# A helical minibinder against cytochrome c biogenesis protein CcdA

A phenylalanine on a strand of the target lies against two helices of the binder, its ring touched by side chains from both. The target is cytochrome c biogenesis protein CcdA from Acetobacteraceae, and its partner is a 93-residue minibinder. All structures and outcomes here are computed predictions, untested by experiment.

Target sequence: MGIATGRMASVLRGGCLLACMALLGACTRHGQEGYARYRTNCGICHHGGEGLKGEIPPITGRVDRIATSPEGRQYLMHVLLNGLNGPLKIDGVPYNFFMPAFRAHLSDEEIASILSYLATRGDTHPAPVFTAAEVARERTHPLSSSTVADERRRLDAIHPLP

Starting binder: SEEDARILNSIVESAQRKMLDMVHKVLASDLSDDEKEDKAERRAGRIIQKTGRKAKDSGLSDELIEEVLQRVRQKAKELFQKADLGVENISLN

That phenylalanine is Phe98. Binder helix 2 reaches it after passing target Arg39, Ile44, His47, Glu50 and Glu55, while helix 3 also covers the target loop from Pro100 to His105. Each variant is compared with the reference, the best design so far, which is initially the starting binder.

## Helix 2 against the acidic loop and the strand

The binding outlook for R42K is likely neutral. Binder Arg42 forms a salt bridge with target Glu50, whereas lysine lies against target His47 and Leu52. The new packing may offset the lost ion pair, or that pair may be worth little. The reference keeps arginine.

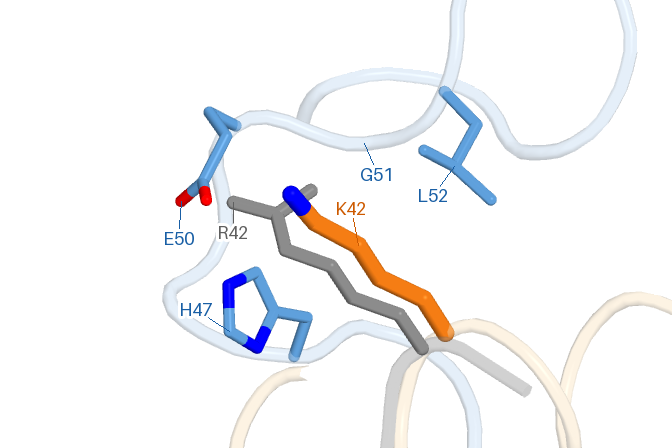
R42K near target His47, Glu50 and Leu52, with the old side chain in gray, the new one in orange and target residues in blue. The close-ups each come from a single predicted structure, whose polar contacts are dashed; only those that persist from model to model count as bonds in the text.

The binder carrying Q49L is predicted to underperform the reference by a wide margin. Binder Gln49 rests on target Phe97 and hydrogen-bonds to the backbone of Phe98. Leucine cannot make that bond, which may account for the loss, although the variant cannot be placed reliably enough to describe its contacts. Gln49 stays.

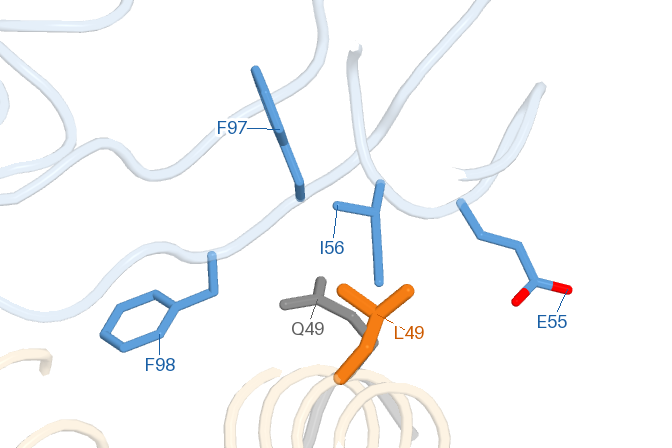
Q49L beside target Glu55, Ile56, Phe97 and Phe98.

## Around the target helix and His47

Predicted binding after D84R is better than that of the reference. Neither aspartate nor arginine at this position, late in binder helix 3, touches the target consistently. Elsewhere, binder Asp62, Leu69 and Ala76 lose contacts with target Asn85, Pro100 and Ile44, respectively. The contacts do not explain the gain. This variant becomes the reference.

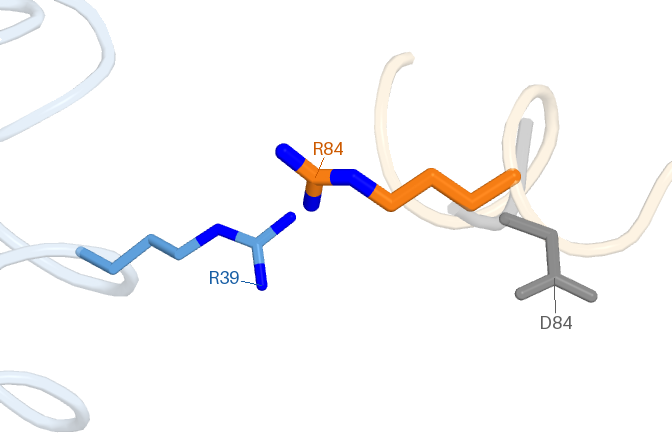
D84R with target Arg39.

In the E41D variant, the binder's modelled hold on the target is essentially unchanged. Glu41, on binder helix 2, lies against target Gly43, Ile44 and His47. The shorter aspartate gives up Gly43 but keeps the others and hydrogen-bonds to His47, so either acid seems able to serve. The swap is not kept.

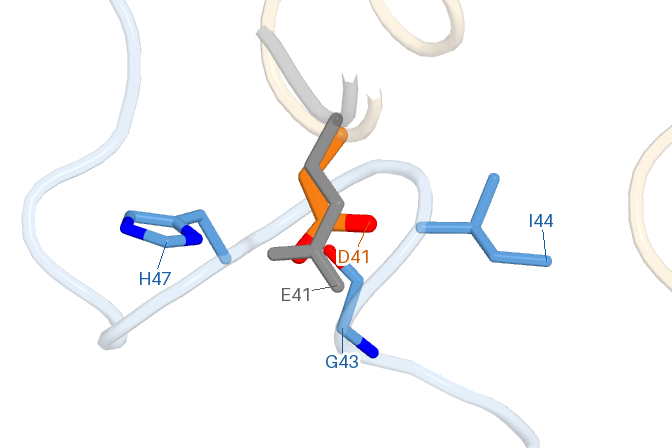
E41D against target Gly43, Ile44 and His47.

For R42H, the expected effect on binding is neutral. Histidine exchanges the salt bridge to target Glu50 for contact with His47, and binder Leu69 regains target Pro100. As with lysine, the bridge appears dispensable, and the reference stands.

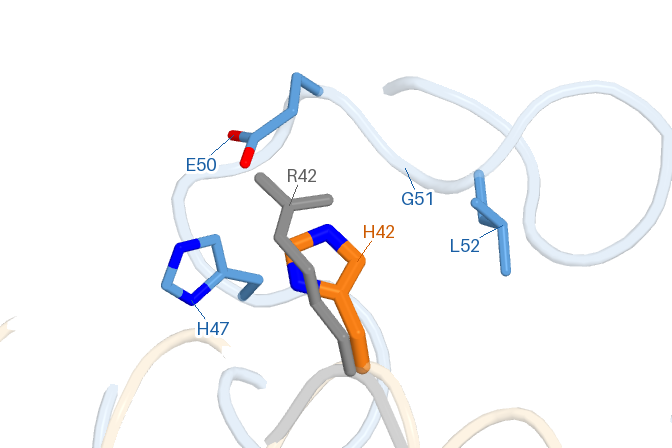
R42H near target His47, Glu50 and Leu52.

## Phe98 and the loop that follows it

With E66Y, the binder is predicted to underperform the reference. Glu66, on binder helix 3, sits against target Pro100 and Ala101 and hydrogen-bonds to the Ala101 backbone. Tyrosine instead meets target Phe102 and His105, and the binder shifts. Binder Arg53 gains hydrogen bonds to target Asn85 and the Phe97 backbone, but binder Glu37 loses its salt bridge to target Arg39. The ring probably fits poorly where the slimmer side chain meets the backbone, and the swap is dropped.

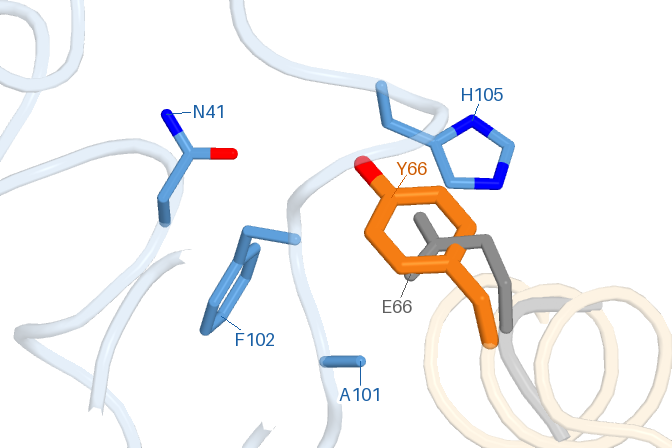
E66Y with target Asn41, Ala101, Phe102 and His105, the old binder overlaid on the new pose.

Computed binding after G52T is far worse than that of the reference. Gly52, on binder helix 2, only grazes target Phe98, as does threonine. Among other rearrangements, binder Gln49, a turn away, gains contact with target Glu55 and loses its hydrogen bond to the Phe98 backbone. A side chain here may hinder the close approach of helix to strand. Glycine is retained.

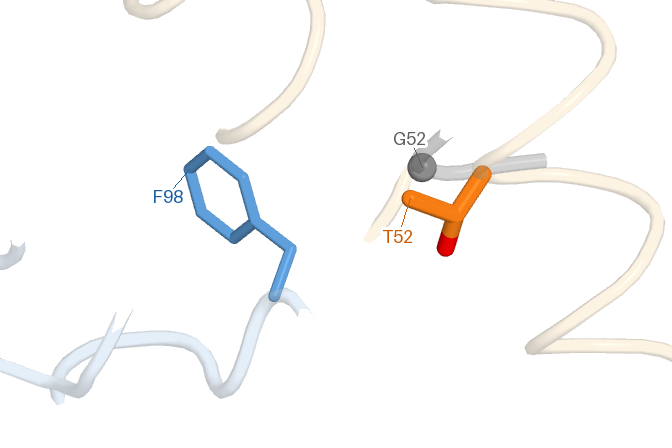
G52T next to target Phe98.

In the R73H variant, the predicted hold on the target is much stronger. Arg73, on binder helix 3, touches only target Phe102. Histidine keeps that contact, adds target Asn41 and Pro100, and hydrogen-bonds to the Asn41 backbone. Its compact polar ring seems well suited to linking the target's helix and loop. Nearby, binder Leu69 and Gln74 gain contacts with target Pro100 and His105, while binder Glu41, Gln70 and Phe80 lose some packing. The new reference carries D84R+R73H.

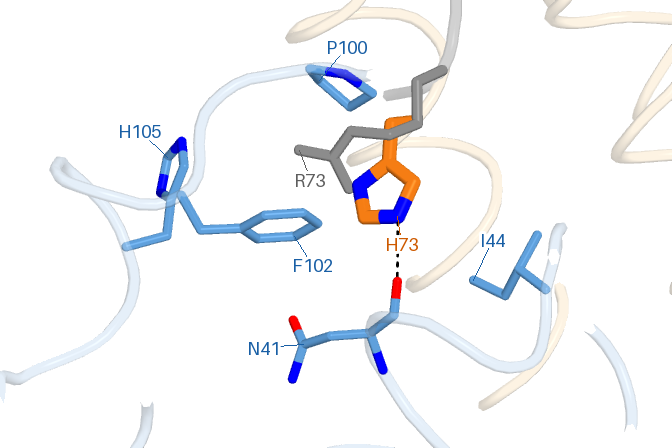
R73H among target Asn41, Ile44, Pro100, Phe102 and His105.

## The charged side chains of helix 2

R42N has a likely neutral outlook for binding. In this reference, binder Arg42 touches target His47 and pairs with Glu50, whereas asparagine touches only Leu52. Binder Glu41 also loses its hydrogen bond to target His47. Position 42 appears not to need a positive charge, though arginine stays.

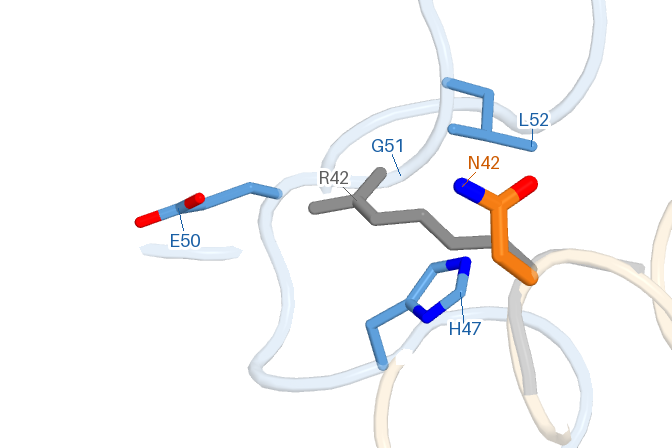
R42N near target His47, Glu50 and Leu52.

The binder carrying D34W is predicted to match the reference. Neither side chain at this early position in helix 2 makes a lasting target contact, so the large indole presumably has nothing to bury itself against. The swap is set aside.

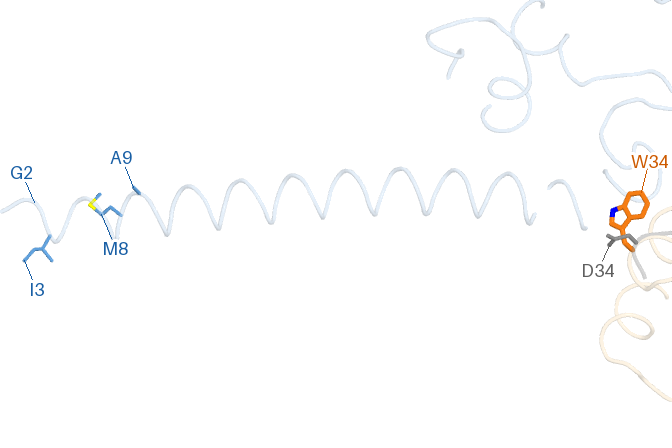
D34W with target Gly2, Ile3, Met8 and Ala9.

After R46K, modelled binding is on par with that of the reference. Binder Arg46 leans on target Leu52 and forms a salt bridge with Glu55. Lysine keeps only the packing, and the bridge from binder Arg42 to target Glu50 also disappears. Such ion pairs often add little because water competes for the charges, which may apply here. The reference is unchanged.

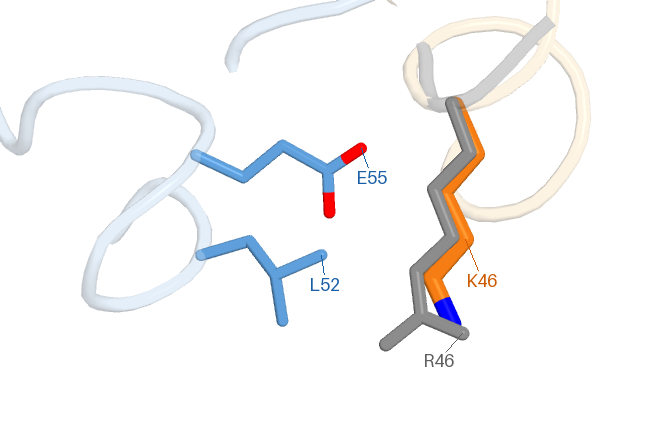
R46K beside target Leu52 and Glu55.

The K56A variant is expected to hold the target about as firmly as the reference. Both lysine and alanine at binder position 56 touch target Phe98, suggesting that the part of the side chain nearest the backbone is enough. Lys56 remains.

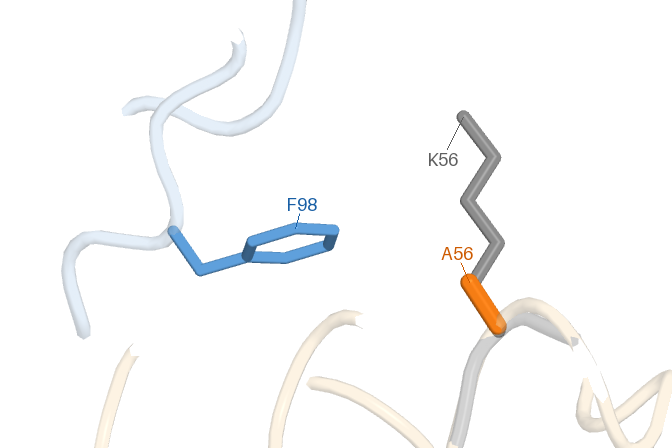
K56A against target Phe98.

The predicted effect of E41H on binding is neutral. Like binder Glu41, histidine contacts target Gly43 and Ile44 and hydrogen-bonds to His47. It adds packing against His47 and a bond to the Gly43 backbone. Binder Phe80 and Val87 gain contacts, but binder Arg42 loses its bridge to target Glu50, and binder Ile48 leaves target Cys45. Gains and losses may cancel, and the swap is not adopted.

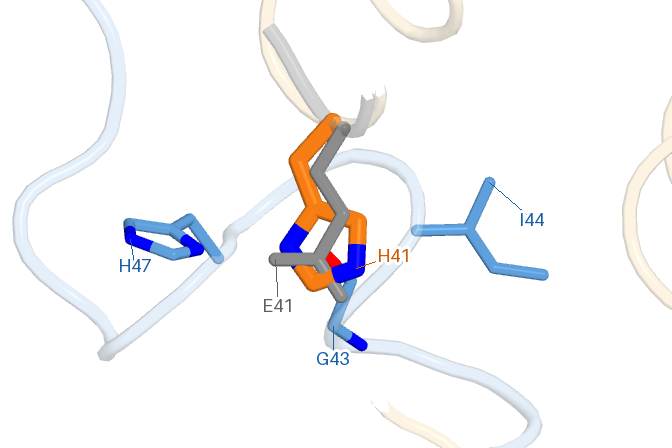
E41H against target Gly43, Ile44 and His47.

## The strand face and the binder's tail

Carrying G52Y, the binder falls below the reference in predicted binding. Where binder Gly52 merely brushes target Phe98, tyrosine lies against Phe97 and Phe98 and hydrogen-bonds to the Asn96 backbone. Binder Glu37 and Asp62 gain contacts too. However, binder Glu41 loses its packing on target Ile44 and its bond to His47, and binder Arg46 loses its bridge to target Glu55. As with threonine, added bulk seems to disturb the seating of helix 2, so glycine stays.

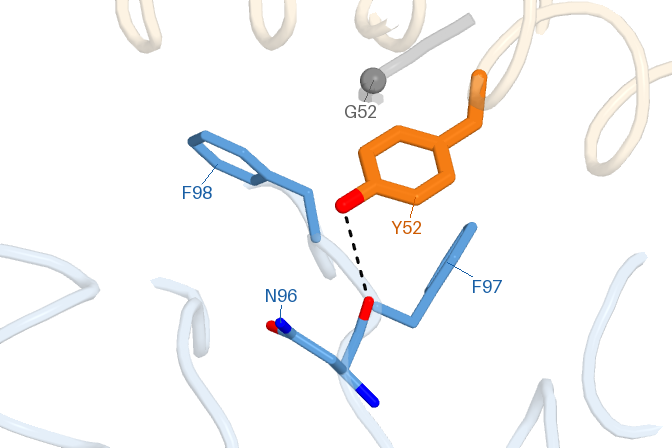
G52Y beside target Asn96, Phe97 and Phe98.

Binding after E66Q is computed to be better than that of the reference. Glutamine preserves binder Glu66's packing on target Pro100 and Ala101 and its bond to the Ala101 backbone. It adds hydrogen bonds to target Asn85 and the Met99 backbone, along with contact with Ser145. The likely reason is that an amide both donates and accepts hydrogen bonds, whereas a carboxylate of nearly the same shape only accepts them. The reference becomes D84R+R73H+E66Q.

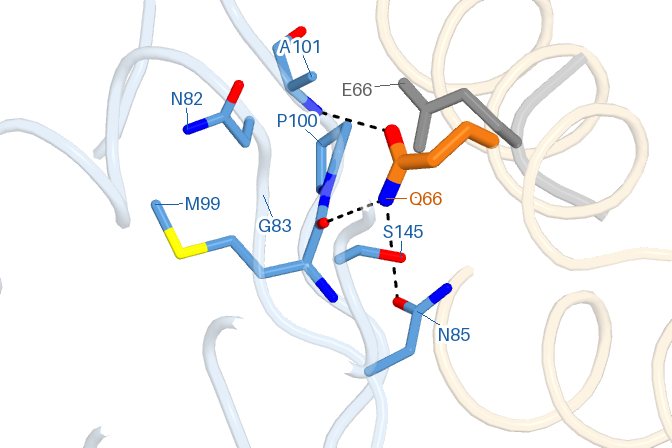
E66Q among target Asn85, Met99, Pro100, Ala101 and Ser145.

In the K56V variant, the predicted hold on the target is about the same. Valine touches target Phe98, as lysine and alanine do, while binder Asp62 moves its hydrogen bond from target Ser146 to Ser145. A branched hydrophobic side chain brings no apparent advantage and is not kept.

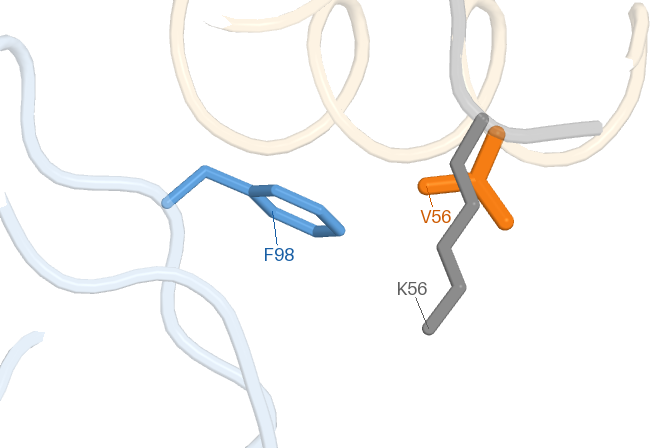
K56V against target Phe98.

The outlook for binding with N93D is likely neutral. This residue ends the binder's C-terminal loop and makes no persistent target contact as either asparagine or aspartate. Binder Ile48 regains contact with target Cys45, but the reference stands.

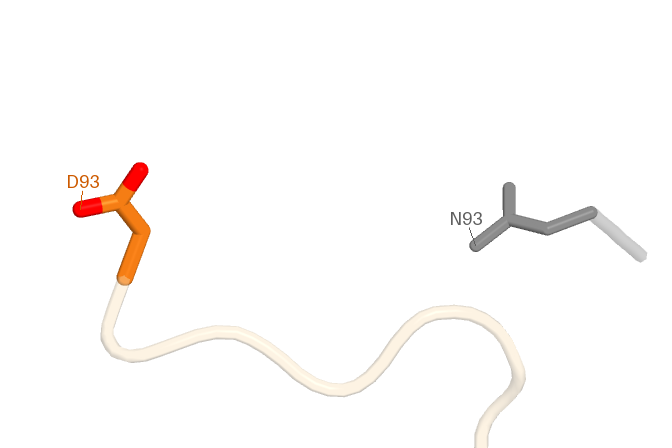
N93D with the old binder overlaid on the new pose and no target residue near enough to draw.

## What the target asks of a binder

The best design of the series is D84R+R73H+E66Q, which is predicted to bind far better than the starting binder and has a confidently modelled interface.

Final binder: SEEDARILNSIVESAQRKMLDMVHKVLASDLSDDEKEDKAERRAGRIIQKTGRKAKDSGLSDELIQEVLQRVHQKAKELFQKARLGVENISLN

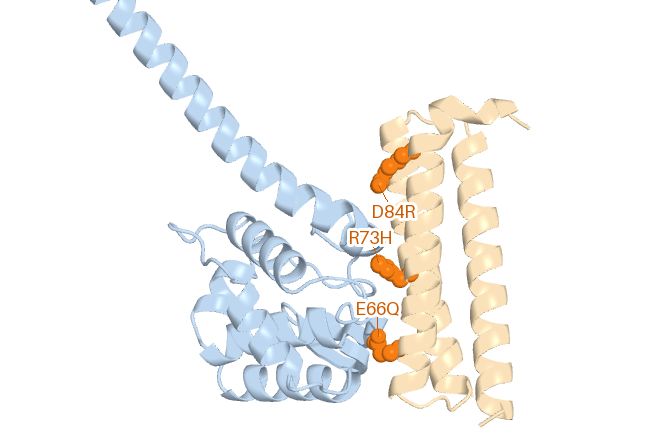
The final complex, with the target in pale blue, the binder in pale orange and the side chains changed by D84R+R73H+E66Q as orange spheres.

The predictions favor polar side chains that pack against the target while hydrogen-bonding to its backbone. Binder Gln49 does this at target Phe98, binder Gln66 at Met99 through Ala101, and binder His73 at Asn41, with its ring also meeting Pro100 and Phe102. Around them, binder Leu69 covers target Phe98 and Pro100, and binder Glu41 rests on Gly43 and Ile44. Arginine is favored over aspartate at binder position 84, for reasons the contacts leave open.

Binder positions 34, 41, 42, 46, 56 and 93 tolerate the swaps tried without gaining from them, and the salt bridges to target Glu50 and Glu55 appear optional. The predictions disfavor leucine at binder position 49, tyrosine at 66, and either threonine or tyrosine in place of Gly52. Along the Phe98 strand and its adjoining loop, they favor amides that can reach the target backbone and a glycine that leaves room for the helix to lie close.